Side-chain swaps in a minibinder against CsoR

The target was the bacterial copper-sensing transcriptional repressor CsoR.

Target sequence: MQPDHKTSALNRLKTVRGHLDGVIAMVEDDRYCPEIMKQVSALQGSLEKVNRVLLENHVETCVLHAVAEGRTAQIVDELMETLRYTPVATGPTHEETHD

Starting binder sequence: SDPLKELIALLSEKKAELIARLRRRIREGDDDGDDDGDDDDSIDSLIAQIILLDEILDKLIKAAQQ

This is the structural model for those sequences.
């Protein structure tokens, strides 16, 4: 993984970990569930940003691999499968807007 | 022989395929409502894949012009 993408993903994940600890405390304190749900939704958005950093790094890796080895068709197929299963990109926001 | 241009060409073909699948899905409705995951992607999934792929292509095309 490229160093700048690794640092970005780690920092975002550490922030998510701290936020999640806060949400765990809200559940332990028996807080109003809609308040907890708002925090869970914020965590999902934060994780989406992590997934975008990882996807960006993967695309850069695919380019380097194609330049070095020339197995471009296989690399494209693998990338398309990754896009298909990137849940943060197709996330709950789309499902929630069907109201 | 240029691997970057070949990558761009292949990804452009995949984008065109996704667009065709999206148009078909919109015309026919969501045939894959049983959520088995092995069939055609949902309309929302196709839209997301096209958006991501377009962003990737834009980045790669700019890199090829340098």
């Amino acid at each position: 993984m490229q160093p700048d993408h690794k640092t970005s993903a780690l920092n975002r994940l550490k922030t998510v970990r701290g936020h999640l600890d806060g949400v765990i405390a809200m559940v332990e304190d028996d807080r109003y569930c809609p308040e907890i749900m708002k925090q869970v939704s914020a965590l999902q958005g934060s994780l989406e940003k992590v997934n975008r950093v990882l996807l960006e790094n993967h695309v850069e890796t695919c380019v380097l691999h194609a330049v070095a080895e020339g197995r471009t068709a296989q690399i494209v197929d693998e990338l398309m499968e990754t896009l298909r299963y990137t849940p943060v990109a197709t996330g709950p926001t789309h499902e929630e807007t069907h109201d | 022989s240029d691997p970057l241009k070949e990558l761009i060409a292949l990804l452009s073909e995949k984008k065109a395929e996704l667009i065709a699948r999206l148009r078909r899905r919109i015309r026919e409705g969501d045939d894959d409502g049983d959520d088995d995951g092995d069939d055609d992607d949902s309309i929302d999934s196709l839209i997301a894949q096209i958006i991501l792929l377009d962003e990737i292509l834009d980045k790669l095309i700019k890199a090829a012009q340098q």

All structures and binding effects described here were computed, and none were measured.

The first mutant carried L52->I in the binder's second helix, and predicted affinity increased sharply. The leucine had rested against target R52, L55 and L83. Isoleucine kept L83 and traded the others for V88 and T90 in a target loop. Binder I51 also reached T90, and binder E55 formed a hydrogen bond to the backbone of target G91, although binder K59 came near the similarly charged target R52. Isoleucine branches closer to the backbone than leucine, a shape that may fit better beside this loop. This mutant became the reference, the design on which further swaps were made and judged.

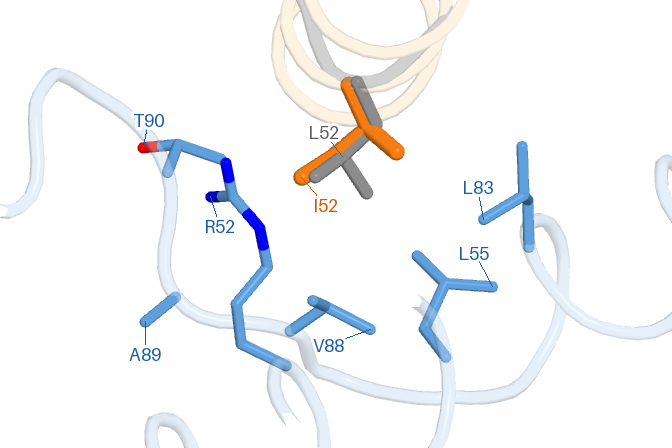
L52->I near target R52, L55, L83, V88 and T90, with the old side chain in gray, the new one in orange and target residues in blue. In every panel, a dashed line is a polar contact in that particular model; a bond that most other predictions lack is treated as absent in the text.

With K59->Y, the binder scored far below the reference. Tyrosine lay against target E60 and removed the repulsion with target R52, but gave up the lysine's salt bridge to target E56. The binder's new contacts with target T90 and G91 also disappeared. The ring alone apparently offered too little in return.

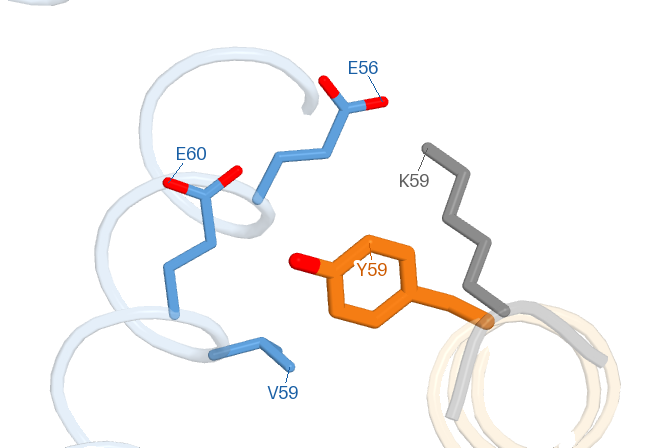
K59->Y beside target E56, V59 and E60.

Pairing K14->R with G29->V left predicted affinity about the same. In the first helix, arginine did what lysine had done, lying along target V76 and M80 and pairing its positive charge with target D77. Binder position 29, in a loop, had no lasting contact with the target before or after. Neither swap was kept.

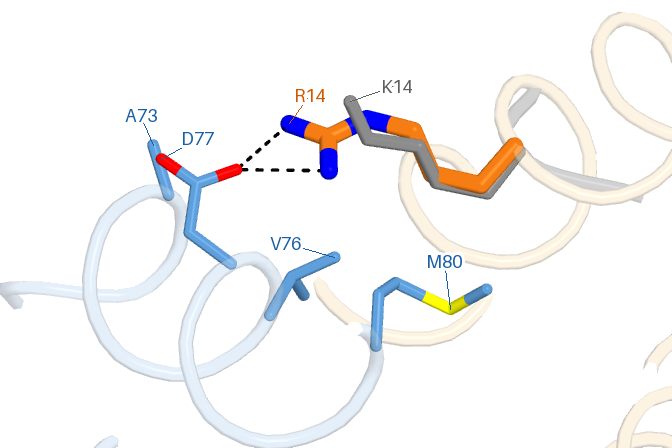
K14->R with target A73, V76, D77 and M80.

The mutant with P3->A and A48->N scored level with the reference, which stayed in place. Alanine touched target A66 and V67 just as proline had, and neither residue at binder position 48 engaged the target consistently.

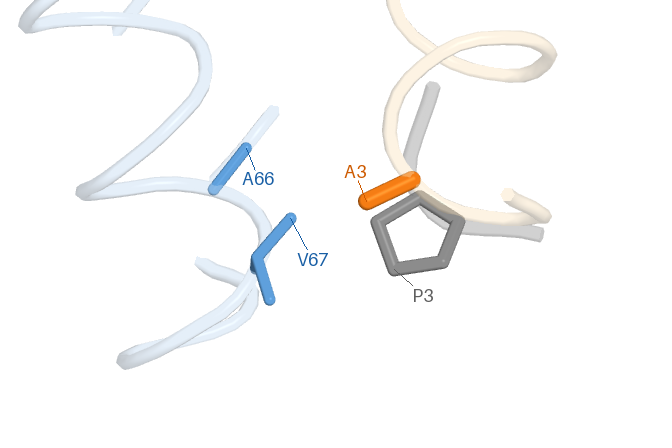
P3->A next to target A66 and V67.

L10->M and I56->T together decreased predicted affinity steeply. The contacts did not show why, since binder M10 still met target T72, A73 and V76, and binder T56 still met target V59. A more flexible methionine or a polar hydroxyl beside a valine could each have been costly.

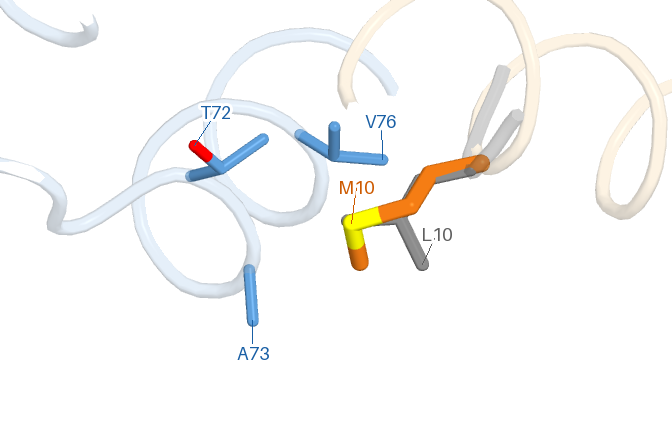
L10->M against target T72, A73 and V76.

After I51->K in the second helix, predicted affinity decreased. Isoleucine had leaned on target T90, whereas lysine found no stable partner. Binder I52 lost T90 as well, binder E55 lost its hydrogen bond to target G91, and binder P3 left target A66. A flexible, charged chain probably gave poorer support to the packing around the target loop.

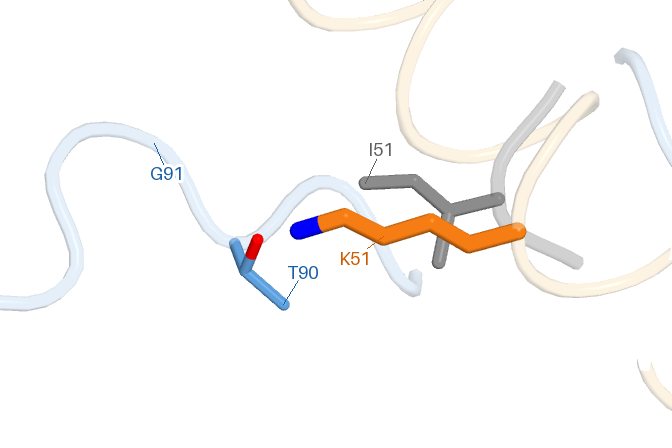
I51->K near target T90 and G91.

L10->R scored far below the reference. Arginine retained the leucine's neighbors, target T72, A73 and V76, but likely paid a price for bringing a charge onto this mostly nonpolar patch. Farther away, binder E55 lost its hydrogen bond to target G91, and binder K59 moved away from target R52.

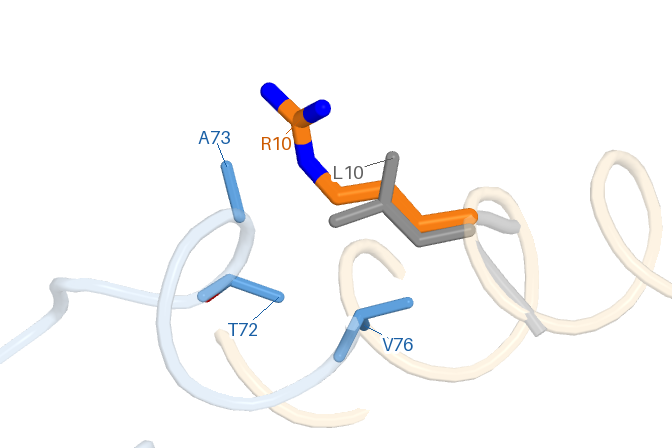
L10->R with target T72, A73 and V76.

One helical turn away, L7->H brought a large decrease in predicted affinity. Leucine had nestled against target V63 and T72. The mutant could not be placed reliably on the target, so its contacts were unknown, but a polar ring was plausibly a poor substitute for a greasy side chain here.

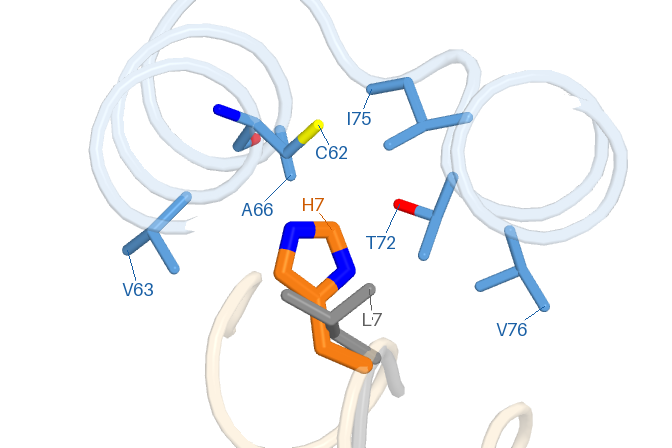
L7->H laid onto the earlier design's pose, among target C62, V63, A66, T72, I75 and V76.

The combination of L10->V and A48->Y scored far below the reference, again without a trustworthy model of the complex. Valine may have been too short to fill the leucine's place against target T72, A73 and V76. Alternatively, tyrosine may have crowded the interface from a position where alanine had made no regular contact.

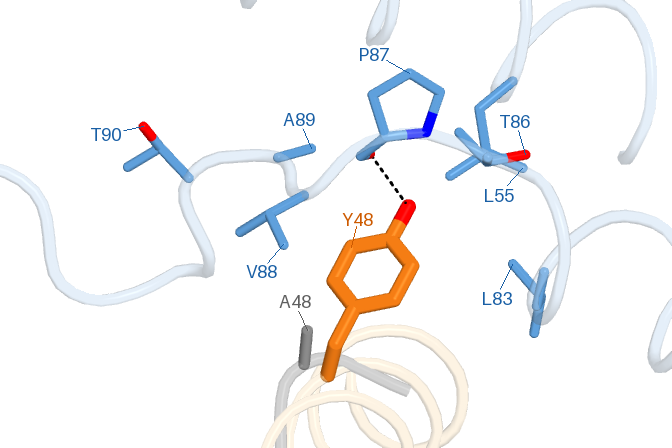
A48->Y with target L55, L83 and the stretch from T86 to T90.

E55->D made little difference to predicted affinity and was not carried forward. The shorter acid preserved the salt bridge to target R52 but lost the hydrogen bond to target G91 and sat near the negative target E56. Binder I51 also slipped off target T90. This suggested that those particular loop contacts were dispensable, and that their loss did not by itself explain the earlier decreases.

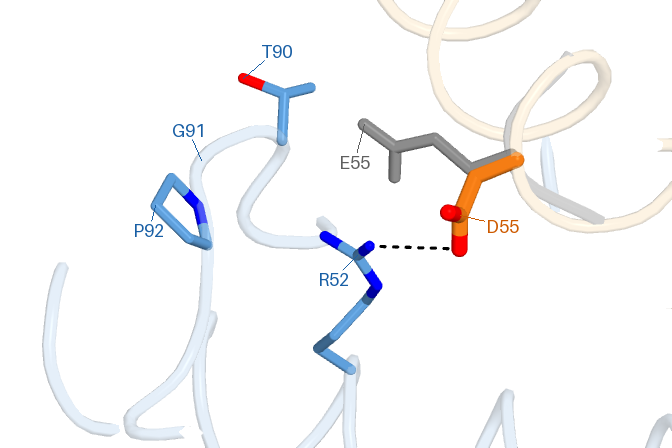
E55->D near target R52, T90, G91 and P92.

When E55->R was combined with I56->V, predicted affinity decreased greatly, and no dependable binding position emerged. The first swap put a positive charge where glutamate had paired with target R52, and the second trimmed the side chain that had covered target V59. Charge repulsion was a plausible cause, but neither swap was tried alone.

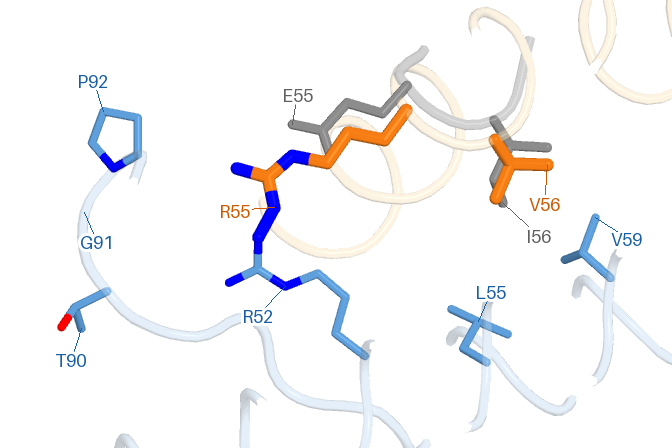
E55->R and I56->V with target R52, L55, V59 and T90 to P92.

A mutant joining K59->Y with L60->Y scored above the reference. Binder Y59 again gave up the salt bridge to target E56, now lying against target V59 and E60. Binder L60 had only grazed target V59 and V63, but Y60 settled against target V59 and L64 and formed a hydrogen bond to that valine's backbone. Binder L7 gained target V67 and binder I56 gained target L79, while binder P3 lost target A66. Because K59->Y alone had done so poorly, L60->Y evidently made the difference in this pair, perhaps through its longer reach and its hydroxyl group. Both tyrosines entered the new reference.

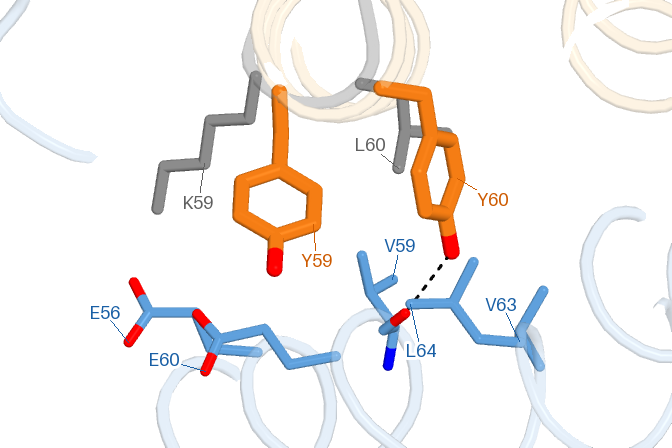
K59->Y and L60->Y along target E56, V59, E60, V63 and L64.

P3->I with I52->Q decreased predicted affinity heavily and left the binder's placement uncertain. Binder P3 had been only brushing target V67, while I52 had sat against target L83 and T90. A polar amide in that largely hydrophobic spot seemed the likelier problem, though the two effects could not be separated.

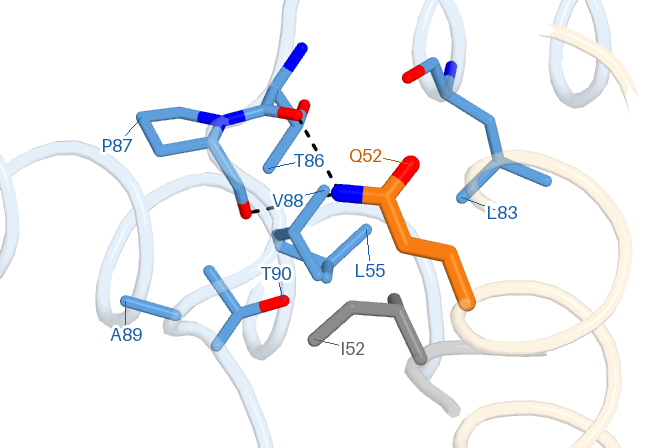
I52->Q among target L55, L83 and T86 to T90.

The double swap D38->S and Q49->S scored below the reference. In the binder's loop, D38 had made glancing contact with target R84, which serine did not maintain. In the second helix, Q49 had lain across target L83 and R84, which serine hardly reached. Less packing, less negative charge near the arginine, or both could account for the decrease.

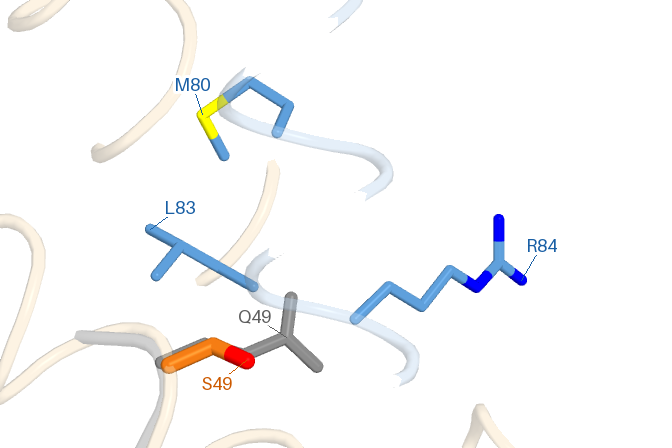
Q49->S beside target M80, L83 and R84.

With P3->G and A63->K, predicted affinity increased. Glycine only skimmed target V67 and T72, much as proline had skimmed V67. At binder position 63, alanine had lacked a regular partner, and lysine reached target L64, presumably using the hydrocarbon part of its long chain. That contact may have helped, but so may a more flexible start to the first helix. The reference took on both swaps.

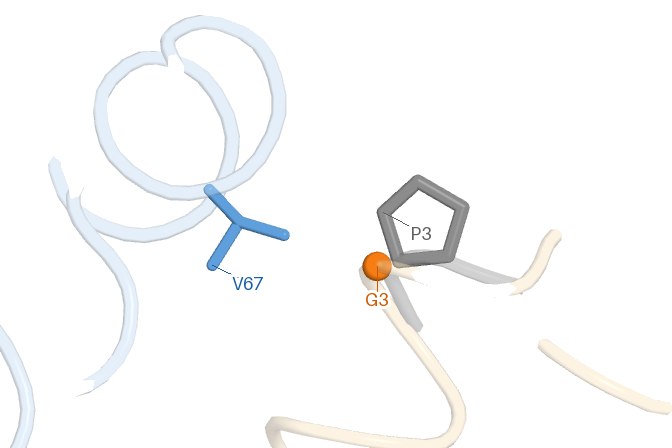
P3->G near target V67.

The mutant carrying E6->D and L18->F, both in the first helix, scored far below the reference. Aspartate kept little of the glutamate's contact with target T72, while phenylalanine pressed against target M80, which leucine had only just touched. Binder I56 also shifted from target L79 to L55. Either the shorter acid or the bulkier ring could have unsettled the fit.

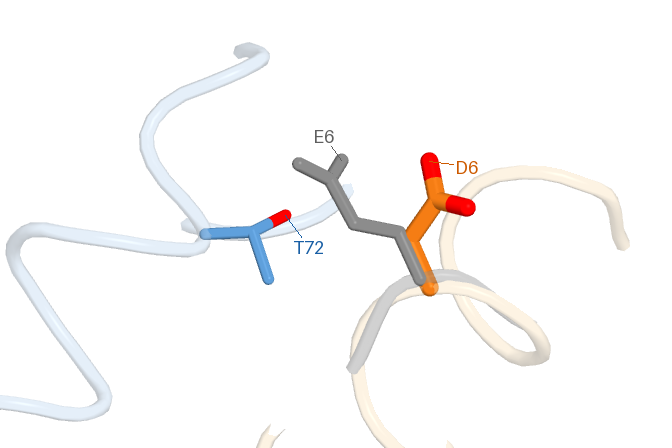
E6->D next to target T72.

I47->T left predicted affinity essentially unchanged and was not adopted. Neither side chain at this second-helix position made lasting contact with the target, which probably explained the tolerance.

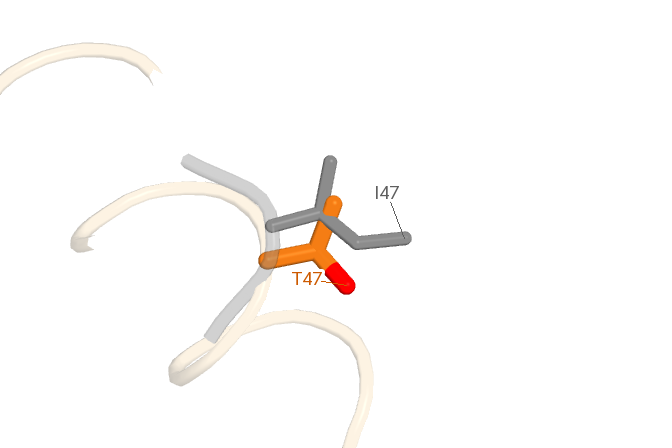
I47->T, with no target residue close enough to be drawn.

The best design overall carried P3->G, L52->I, K59->Y, L60->Y and A63->K. It scored far above the starting binder, and its interface was modelled with confidence.

Final binder sequence: SDGLKELIALLSEKKAELIARLRRRIREGDDDGDDDGDDDDSIDSLIAQIIILDEILDYYIKKAQQ

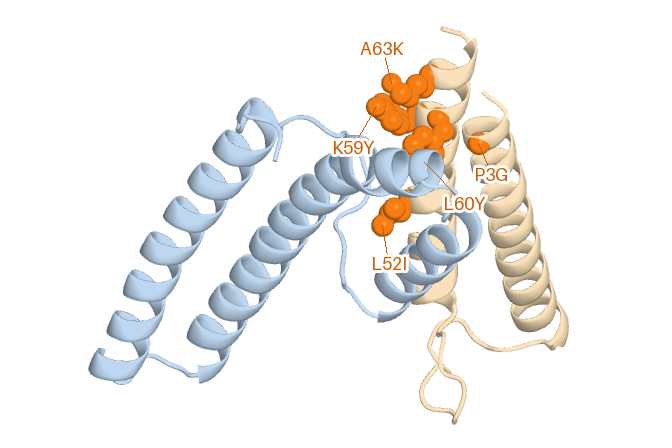
The whole final complex, with the target in pale blue, the binder in pale orange and the side chains that differ from the start as orange spheres.

Against CsoR, the predictions favored a closely fitted hydrophobic face bordered by complementary charges. On the binder's first helix, that meant leucines at 7, 10 and 11 covering target V63, V67, T72, A73 and V76, with E6 alongside T72 and either lysine or arginine at 14 to meet target D77. On the second helix, it meant isoleucines at 51 and 52 by target T90 and L83, L53 on target M80, and I56 against target V59 and L79. Binder Y60, in company with Y59, added packing and a backbone hydrogen bond at target V59, and binder K63, which arrived with G3, extended the contact at target L64.

Around that face, the predictions favored an acid of either length at binder position 55 for target R52, while binder D40, D41 and Q49 attended to target R84. They argued against histidine at binder position 7, positive charge at 10 or 51, and Y59 without Y60. More tentatively, because these swaps came in pairs, they disfavored other replacements for binder L10, polar residues at 52 or 56, charge reversal at 55, a bulky ring at 18 or 48, and shorter side chains at 6, 49 or 56.